# Editing a nanobody against a peptidase A2 domain-containing protein

The target is a peptidase A2 domain-containing protein from unclassified Elusimicrobiota.

Target sequence: MDPPVVRSARTMLMPYIPVAIINIVNGQRFDCYALIDSGASMSLFPAVVATAIGIGQVENDMGESFCGIASQQATGYPHAVRLEVGGNGFDTSIYFSQQVGEETLLLGMKGFFDLFTVKIDTKKERIELAVIGGK

Starting nanobody, numbered sequentially along the chain: EVQLVESGGGLVQPGGSLRLSCAASGRIFNNLYMGWFRQAPGKGRELVASISAFGLKTYYPDSVEGRFTISRDNAKRMVYLQMNSLRAEDTAVYYCAAAMFMRSTDDVLYWGQGTQVTVSS

The predicted pose of the binder on its target:
């Protein structure tokens, strides 16, 4: 897999990468920049993204609590999606929450770091992803 | 990859109104802030309006608050700036911009080429 190239603002060197979140049932996609965040226990996106790709019922019986922004506790609900990175698609799970702001698009320990080893080189402004298992 | 093209600039009398449009093409990232900057002769670019990806947050500096309104239509890939009660000091080249967070020129990922607005008797 060809790793994506980091494109960040000069005053904020943040590991945002271009991805698409794809509803595996209807094929609807949400192209976005998402933050690679090893401090997030799961990949976490706002519920408006789920709506944008046609997931009508965000809440399910698999909800998990997390300590979100400003130490507020919130609940996210897992949904199976296709994650497209660097032109390649990967089946994974993303948690959607009605309790996070529209700017919270996180690639976390479950749903991203269980798919990739990640090398962050801030001096070269590069992020390298390698599929776990040699893909 | 993303291209931004402004339109709607022109000459207008003080007190008049003008609506700028910004068309986005190429691969569109759905979580970007959109905004308008302006640059008067001999001055730097200043942010005059921004809007979050789903339109839930807007920002205006005091110099234009109440006179300018930013909006976006994500289905049409359009951003608009409605400018009312125009003044001579609003004369500038207006640039459409896209960024992860819209605070200053250093945050901007994509710029338009600009459209001239002239407020003159």
């Amino acid at each position: 897999m060809d790793p994506p190239v980091v494109r960040s603002a000069r005053t904020m060197l943040m590991p945002y990468i271009p991805v698409a979140i794809i509803n595996i049932v209807n094929g609807q996609r949400f192209d976005c920049y998402a933050l690679i965040d090893s401090g997030a226990s799961m990949s976490l996106f706002p519920a408006v993204v789920a709506t944008a790709i046609g997931i009508g019922q965000v809440e399910n019986d698999m909800g998990e609590s997390f300590c979100g922004i400003a130490s507020q506790q919130a609940t996210g609900y897992p949904h199976a999606v296709r994650l497209e990175v660097g032109g390649n698609g990967f089946d994974t799970s993303i948690y959607f929450s009605q309790q996070v702001g529209e700017e919270t698009l996180l690639l976390g320990m479950k749903g991203f770091f269980d798919l990739f080893t990640v090398k962050i080189d801030t001096k070269k402004e590069r992020i390298e992803l390698a599929v776990i298992g040699g893909k | 990859e993303v291209q931004l093209v402004e339109s709607g600039g022109g000459l207008v009398q003080p007190g008049g109104s003008l609506r700028l449009s910004c068309a986005a093409s190429g691969r569109i990232f759905n979580n970007l802030y959109m905004g308008w900057f302006r640059q008067a002769p001999g001055k730097g670019r200043e942010l005059v309006a921004s809007i979050s990806a789903f339109g839930l947050k807007t920002y205006y500096p005091d110099s234009v608050e109440g006179r300018f309104t930013i909006s976006r239509d994500n289905a049409k890939r359009m951003v608009y700036l409605q400018m009312n009660s125009l003044r001579a000091e609003d004369t500038a080249v207006y640039y459409c911009a896209a960024a992860m967070f819209m605070r200053s020129t250093d945050d901007v990922l994509y710029w338009g080429q600009g459209t001239q607005v002239t407020v003159s008797s």

Every structure and every change in binding described here is computed rather than measured.

## Asn30 to alanine

The binder with alanine in place of Asn30, in CDR1, is predicted to stick to the target worse than the starting design, our first template. Alanine still touches target Phe30 and keeps the backbone-to-backbone hydrogen bond with target Asp31. Its methyl group cannot replace the hydrogen bond from the asparagine side chain to Asp31's backbone, which probably explains the loss.

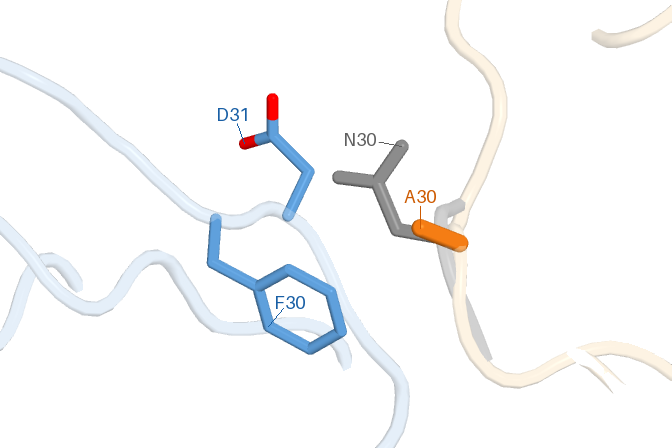
Alanine in place of Asn30 beside target Phe30 and Asp31, with the old side chain gray, the new one orange and target residues blue. The close-ups each come from a single predicted structure, whose polar contacts are dashed; the text follows the consensus of the predictions, so the two can differ.

## Ala53 to methionine

With methionine in place of Ala53, in CDR2, predicted binding is worse than the template's. Methionine rests against target Glu102, but the backbone hydrogen bond to that residue disappears, as does binder Phe101's contact with target Glu103. The longer side chain may crowd this acidic loop.

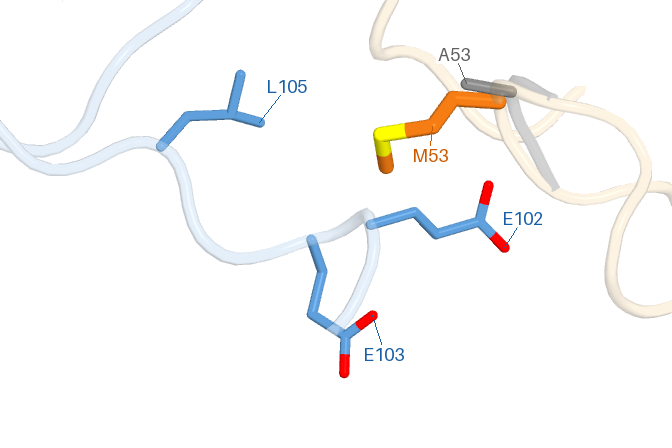
Methionine in place of Ala53, with target Glu102, Glu103 and Leu105.

## Phe54 to leucine, Lys57 to aspartate

Putting leucine in place of Phe54 and aspartate in place of Lys57, both in CDR2, seems to hurt predicted binding badly. In the template, Phe54 lies against target Phe30, Val48 and Glu102, while Lys57 forms a salt bridge with target Glu103. The mutant cannot be placed reliably on the target. Repulsion between the new aspartate and that glutamate is plausible, though neither edit is tested alone.

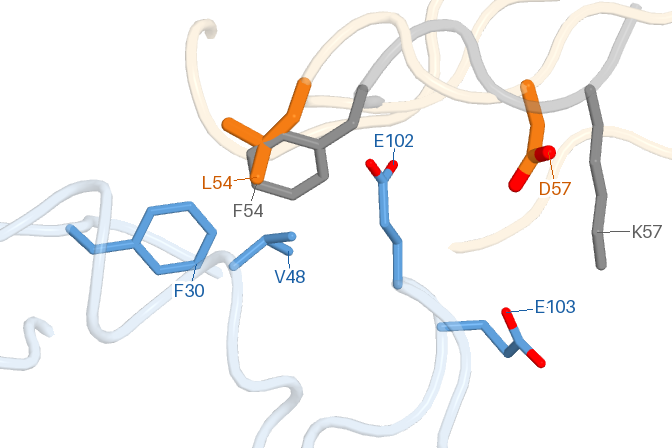
Leucine in place of Phe54 and aspartate in place of Lys57, with target Phe30, Val48, Glu102 and Glu103.

## Leu32 to threonine

The change to threonine in place of Leu32, in CDR1, seems to weaken modelled binding. Leucine leans on target Tyr33, whereas threonine finds no lasting contact. It is probably too short and polar to cover that aromatic surface.

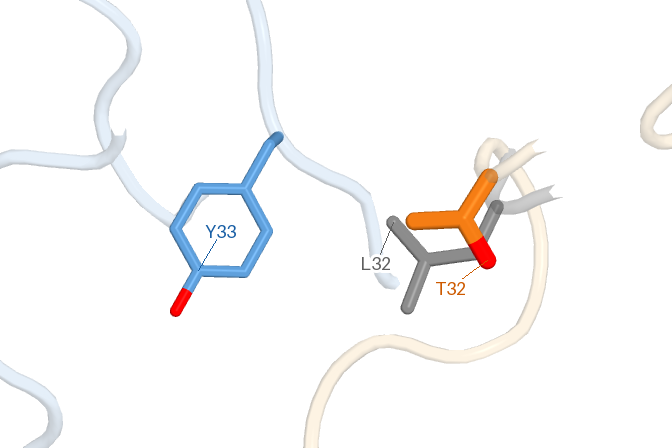
Threonine in place of Leu32, with target Tyr33.

## Leu32 to tryptophan

The bottom line on tryptophan in place of Leu32 is poorer predicted binding. Like leucine, tryptophan reaches target Tyr33, but binder Tyr110 loses its hydrogen bond to the same residue. A bulky ring may disturb its neighbors, suggesting that fit matters here as well as hydrophobicity.

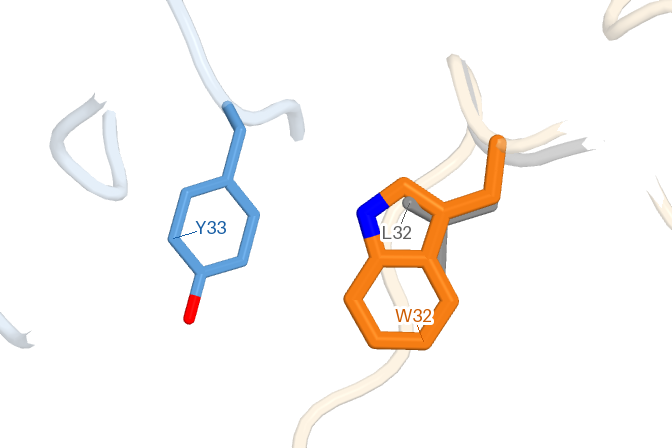
Tryptophan in place of Leu32, with target Tyr33.

## Ala53 to arginine, Met100 to tyrosine

Arginine in place of Ala53, together with tyrosine in place of Met100 in CDR3, yields a binder expected to grip the target far less firmly than the template. Ala53 normally offers a backbone hydrogen bond to target Glu102, and Met100 rests on target Tyr16 and Tyr33. No dependable arrangement emerges for the mutant. Both edits add bulk at the interface, so either could be getting in the way.

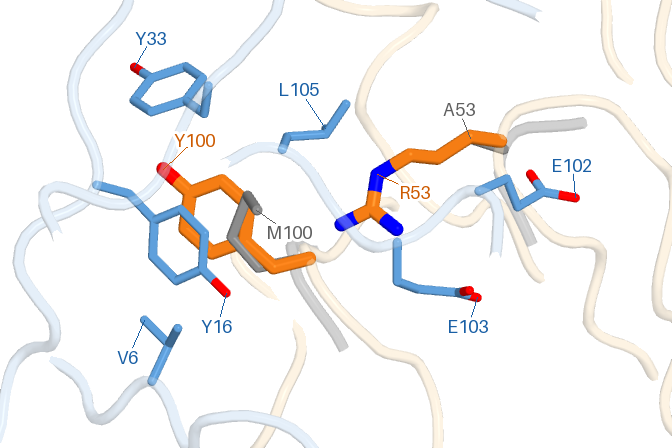
Tyrosine in place of Met100 and arginine in place of Ala53, with target Tyr16, Tyr33, Glu102 and Glu103.

## Leu56 to histidine

The binder bearing histidine in place of Leu56, in CDR2, is predicted to hold the target less well than the template. Leucine sits against target Glu102, which histidine only grazes. The flat, polar ring may fit that spot poorly, and a new contact between binder Phe101 and target Tyr16 is apparently too little compensation.

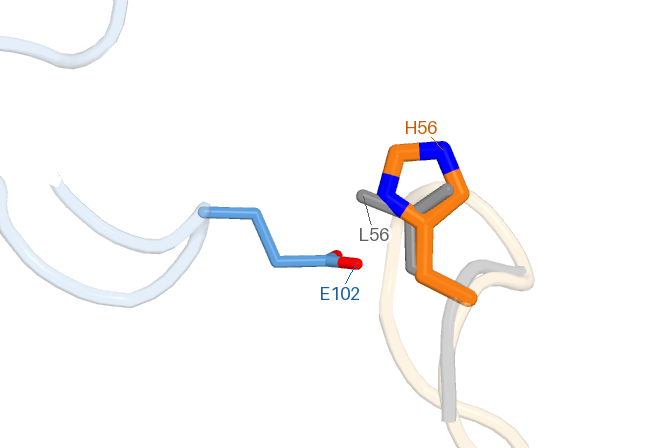
Histidine in place of Leu56, with target Glu102.

## Phe29 to lysine, Asn30 to tyrosine, Met100 to phenylalanine, Arg103 to tyrosine

This mutant has lysine in place of Phe29 and tyrosine in place of Asn30 in CDR1, plus phenylalanine in place of Met100 and tyrosine in place of Arg103 in CDR3. Its computed binding is far worse than the template's.

In the template, Phe29 covers target Pro18, Asp31, Cys32 and Tyr33, Asn30 hydrogen-bonds to target Asp31, and Met100 meets target Tyr16 and Tyr33. Binder Arg103 has no regular partner. The mutant's position on the target is too uncertain to show which edit does the damage.

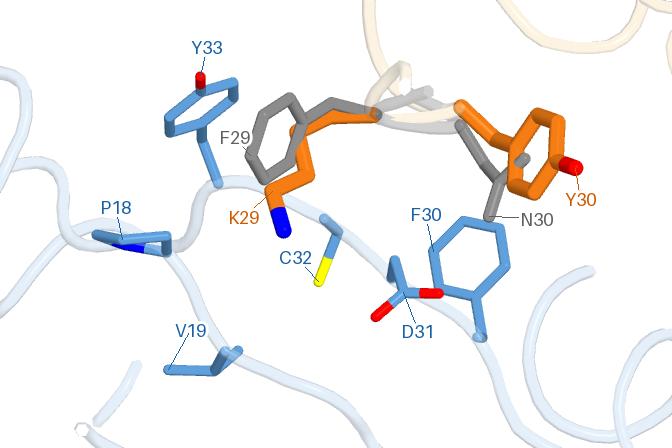
Lysine in place of Phe29 and tyrosine in place of Asn30, with target Pro18, Phe30, Asp31, Cys32 and Tyr33.

## Asn30 to tyrosine, Asn31 to aspartate

Tyrosine in place of Asn30 and aspartate in place of Asn31 together appear very harmful to predicted binding. The template's asparagines fasten CDR1 to a target strand, hydrogen-bonding to its backbone at Asp31 and Tyr33. Binder Asn31 also nestles against target Phe30, Cys32, Tyr33 and Leu105.

The mutant gives no trustworthy complex. Tyrosine may be too large to preserve the bonding geometry, while aspartate gives up a hydrogen-bond donor and brings a charge close to hydrophobic residues.

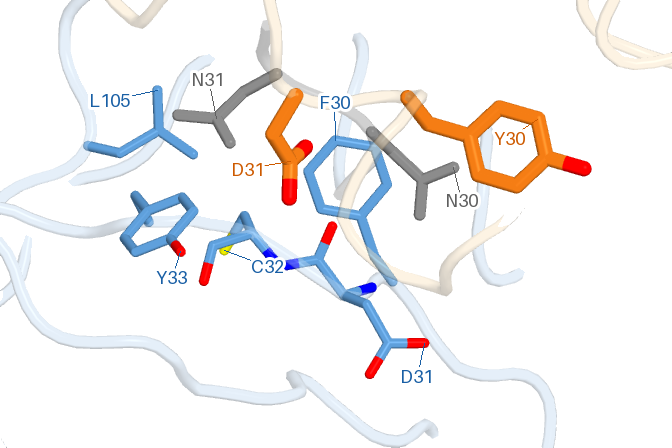
Aspartate in place of Asn31 and tyrosine in place of Asn30, laid onto the template's pose, with target Phe30, Asp31, Cys32, Tyr33 and Leu105.

## Leu32 to valine, Asp106 to asparagine

The switch to valine in place of Leu32 and asparagine in place of Asp106 seems to hurt greatly in the prediction. Valine only brushes target Tyr33, which again suggests that position 32 needs leucine's reach. In CDR3, asparagine loses the contact that aspartate makes with target Thr11. Binder Leu56 gains a backbone hydrogen bond to target Glu102, but this does not rescue the pair.

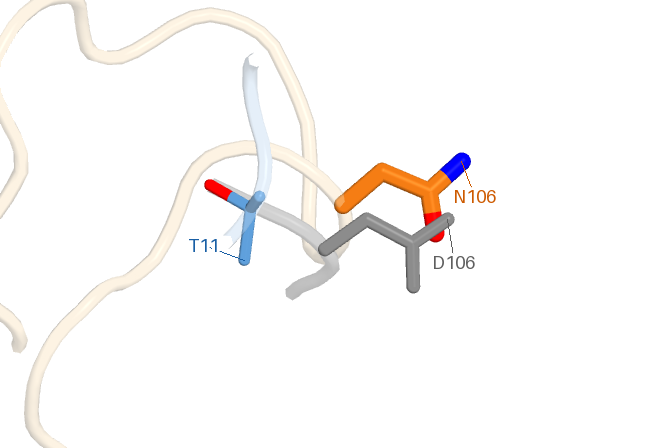
Asparagine in place of Asp106, with target Thr11.

## Phe29 to lysine, Gly55 to tyrosine

The verdict on lysine in place of Phe29 and tyrosine in place of Gly55 is improved predicted binding. Lysine keeps phenylalanine's contacts with target Pro18, Asp31, Cys32 and Tyr33, presumably through its long hydrocarbon stem. In CDR2, where glycine hardly reaches target Glu102, tyrosine presses against it and adds a backbone hydrogen bond.

Binder Leu56 gives up its own contact with Glu102, while binder Leu109 gains one with target Tyr33. The fuller contact at position 55 is a plausible source of the gain, but the two edits cannot be separated here. Both carry forward into the new template.

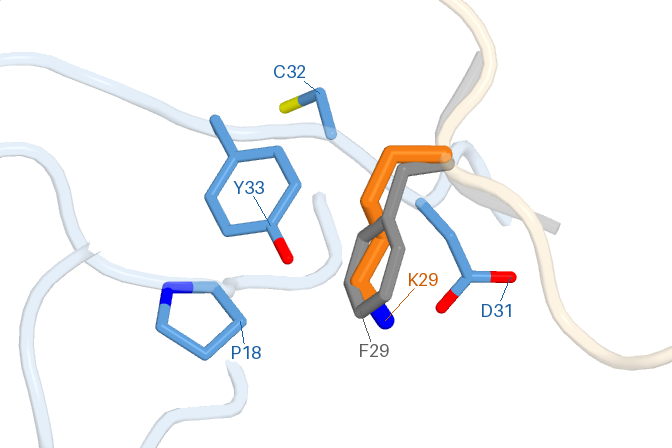
Lysine in place of Phe29, with target Pro18, Asp31, Cys32 and Tyr33.

## Tyr55 to glycine, Met100 to phenylalanine

Restoring glycine in place of Tyr55 while putting phenylalanine in place of Met100 gives a binder with a looser predicted grip than the template. Glycine forfeits the close contact and backbone hydrogen bond with target Glu102. Phenylalanine meets target Tyr16 and Tyr33 as methionine does, but binder Leu109 comes away from Tyr33, and binder Lys29 from target Pro18. The missing tyrosine, the added ring or both could be responsible.

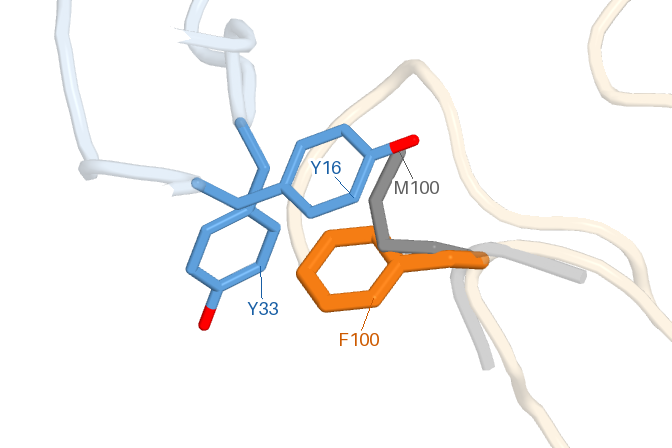
Phenylalanine in place of Met100, with target Tyr16 and Tyr33.

## Asn31 to isoleucine, Ala53 to histidine

The binder carrying isoleucine in place of Asn31 and histidine in place of Ala53 is expected to stick far worse than the template. Isoleucine cannot make asparagine's hydrogen bond to the backbone of target Tyr33, and it also loses touch with target Cys32 and Leu105. Histidine only skims target Glu102, without alanine's backbone hydrogen bond.

The whole binder shifts. Its Asn30 picks up target Cys32 and Tyr33 while its Lys29 loses them, which suggests that CDR1 has slipped along the strand.

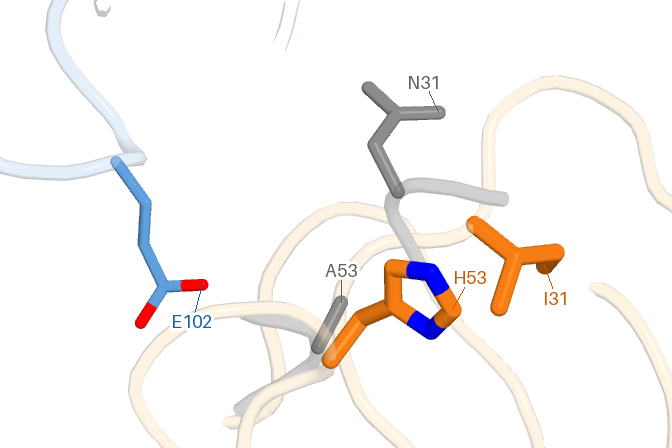
Isoleucine in place of Asn31 and histidine in place of Ala53, with the template laid onto the new pose and target Glu102 drawn.

## Met100 to isoleucine

With isoleucine in place of Met100, modelled binding is better than the template's. Both side chains rest on target Tyr16 and Tyr33, and the only new contact is between binder Asn30 and target Asp31, so the contacts explain little. Perhaps the stiffer, branched side chain fits the aromatic patch more snugly, or loses less freedom on binding. As the sole edit, isoleucine earns the credit, and it joins Lys29 and Tyr55 in the template.

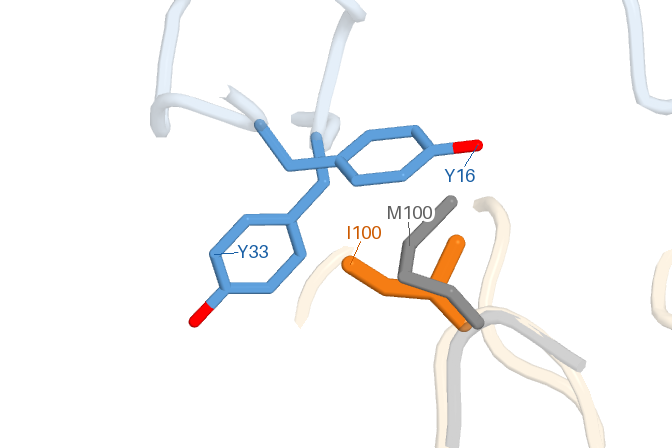
Isoleucine in place of Met100, with target Tyr16 and Tyr33.

## Asn30 to glutamate, Phe54 to leucine, Phe101 to threonine, Asp107 to tyrosine

Here the binder has glutamate in place of Asn30, leucine in place of Phe54, threonine in place of Phe101 and tyrosine in place of Asp107. The combination seems to help predicted binding.

The most visible change is in CDR3. Asp107 scarcely reaches the target, whereas tyrosine spreads across target Thr11, Leu13, Met14 and Tyr16, a largely hydrophobic patch that should suit a ring. Thr101 surrenders most of phenylalanine's contact with target Tyr16 and Glu103, and the salt bridge to Glu103 passes from binder Lys57 to binder Arg103.

Glu30 keeps the hydrogen bonds to target Asp31 despite their like charges. Leu54 retains phenylalanine's partners, target Phe30, Val48 and Glu102. Beside it, binder Tyr55 gains contact with Val48 and binder Ala53 loses its bond to Glu102. No single edit can be credited, and all four enter the template.

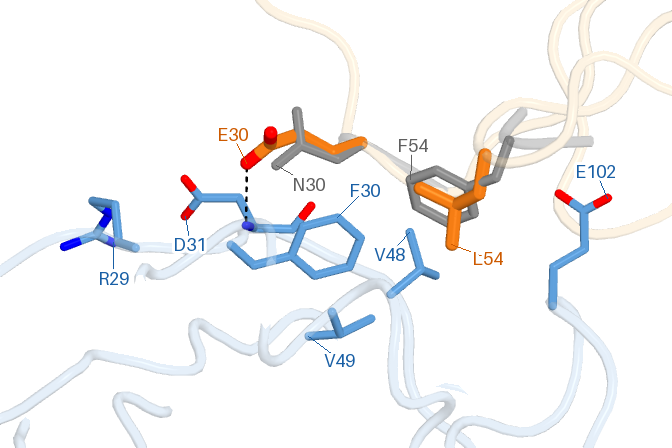
Leucine in place of Phe54 and glutamate in place of Asn30, with target Arg29, Phe30, Asp31, Val48 and Glu102.

## Glu30 to aspartate, Tyr55 to glycine, Ile100 to leucine, Tyr107 to aspartate

Changing to aspartate in place of Glu30, glycine in place of Tyr55, leucine in place of Ile100 and aspartate in place of Tyr107 seems to weaken computed binding severely. Asp30 and Leu100 keep their predecessors' contacts. Gly55, however, loses target Val48 and nearly all contact with Glu102, while Asp107 leaves the patch around target Leu13 and merely grazes target Ala9.

The binder shifts, parting its Leu54 from target Phe30 and breaking the salt bridge made by its Arg103. Removing the two tyrosines is the likeliest cause, although the subtler edits may contribute.

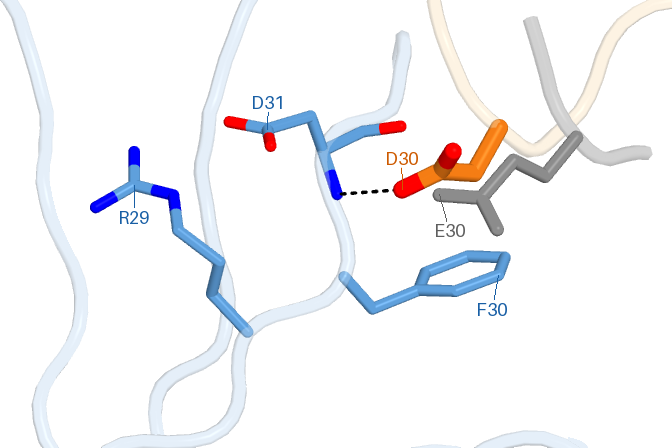
Aspartate in place of Glu30, with target Arg29, Phe30 and Asp31.

## Binder Tyr33 to asparagine, Leu54 to lysine

The upshot of asparagine in place of the binder's own Tyr33, in CDR1, and lysine in place of Leu54 is much poorer predicted binding. In the template, this tyrosine lies against target Glu103 and hydrogen-bonds to it, while Leu54 sits among target Phe30, Val48 and Glu102. The mutant has no convincing placement. Asparagine may be too short to reach Glu103, and lysine's charge may be unwelcome beside Phe30 and Val48.

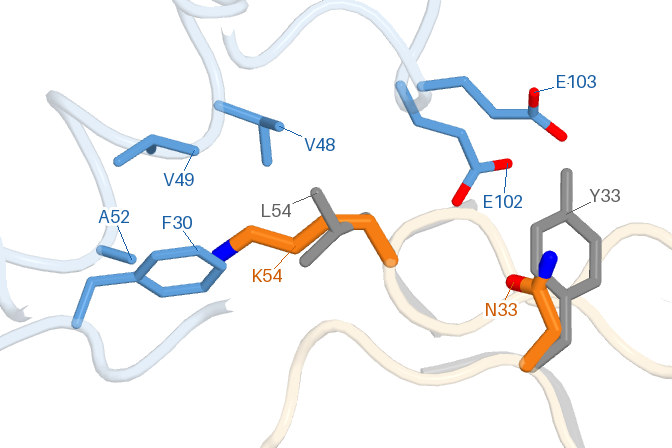
Lysine in place of Leu54 and asparagine in place of binder Tyr33, laid onto the template's pose, with target Phe30, Val48, Glu102 and Glu103.

## Leu54 to asparagine

Asparagine in place of Leu54 yields a binder predicted to grip the target far less firmly than the template. This edit alone is enough to leave the complex uncertain. Phenylalanine and leucine both cover target Phe30 on a strand and Val48 on a helix, and a polar amide is probably a poor match for that oily surface.

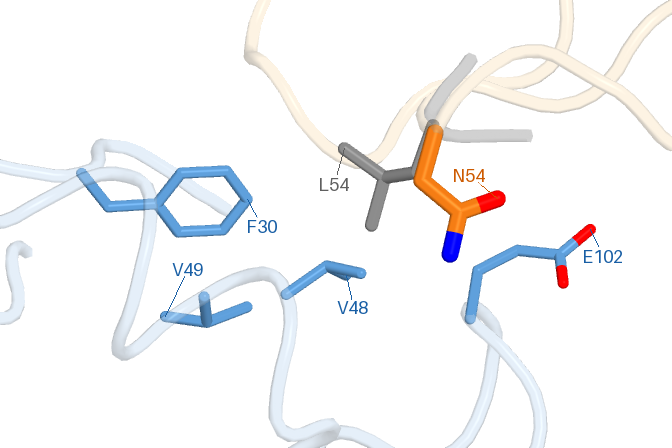
Asparagine in place of Leu54, with target Phe30, Val48, Val49 and Glu102.

## The design with Lys29, Glu30, Leu54, Tyr55, Ile100, Thr101 and Tyr107

The best design overall carries these seven edits and is predicted to bind far better than the starting nanobody, with a confidently modelled interface.

Final sequence: EVQLVESGGGLVQPGGSLRLSCAASGRIKENLYMGWFRQAPGKGRELVASISALYLKTYYPDSVEGRFTISRDNAKRMVYLQMNSLRAEDTAVYYCAAAITMRSTDYVLYWGQGTQVTVSS

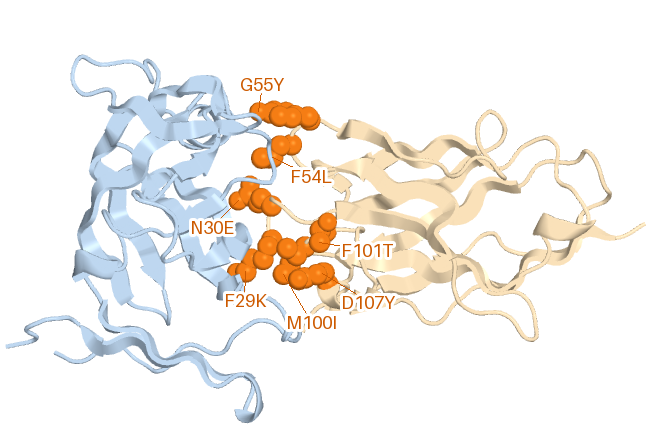
The whole final complex, with the target pale blue, the binder pale orange and the side chains that differ from the start as orange spheres.

## What this target wants from a binder

Along the target strand from Phe30 to Tyr33, the predictions favor CDR1 side chains that hydrogen-bond to the backbone: asparagine or glutamate at binder position 30, and asparagine at 31. Position 29 makes similar contacts with phenylalanine or lysine. At 32, leucine beats both the shorter threonine and the bulkier tryptophan.

Around target Glu102 and Glu103, they favor a small alanine at binder position 53 and a hydrophobic residue at 54 that also covers target Phe30 and Val48. The best design engages the glutamates through binder Tyr33, Ser52, Tyr55 and a salt bridge from Arg103. Elsewhere in CDR3, isoleucine at 100 is favored against target Tyr16 and Tyr33, and tyrosine at 107 extends the interface over target Leu13 and Met14. The support for Tyr55 and Tyr107 comes only from combined edits.

The predictions argue against bulk at binder position 53, a polar side chain at 54 and losing the strand hydrogen bonds at 30 and 31. More tentatively, they also disfavor an acid at 57, facing target Glu103.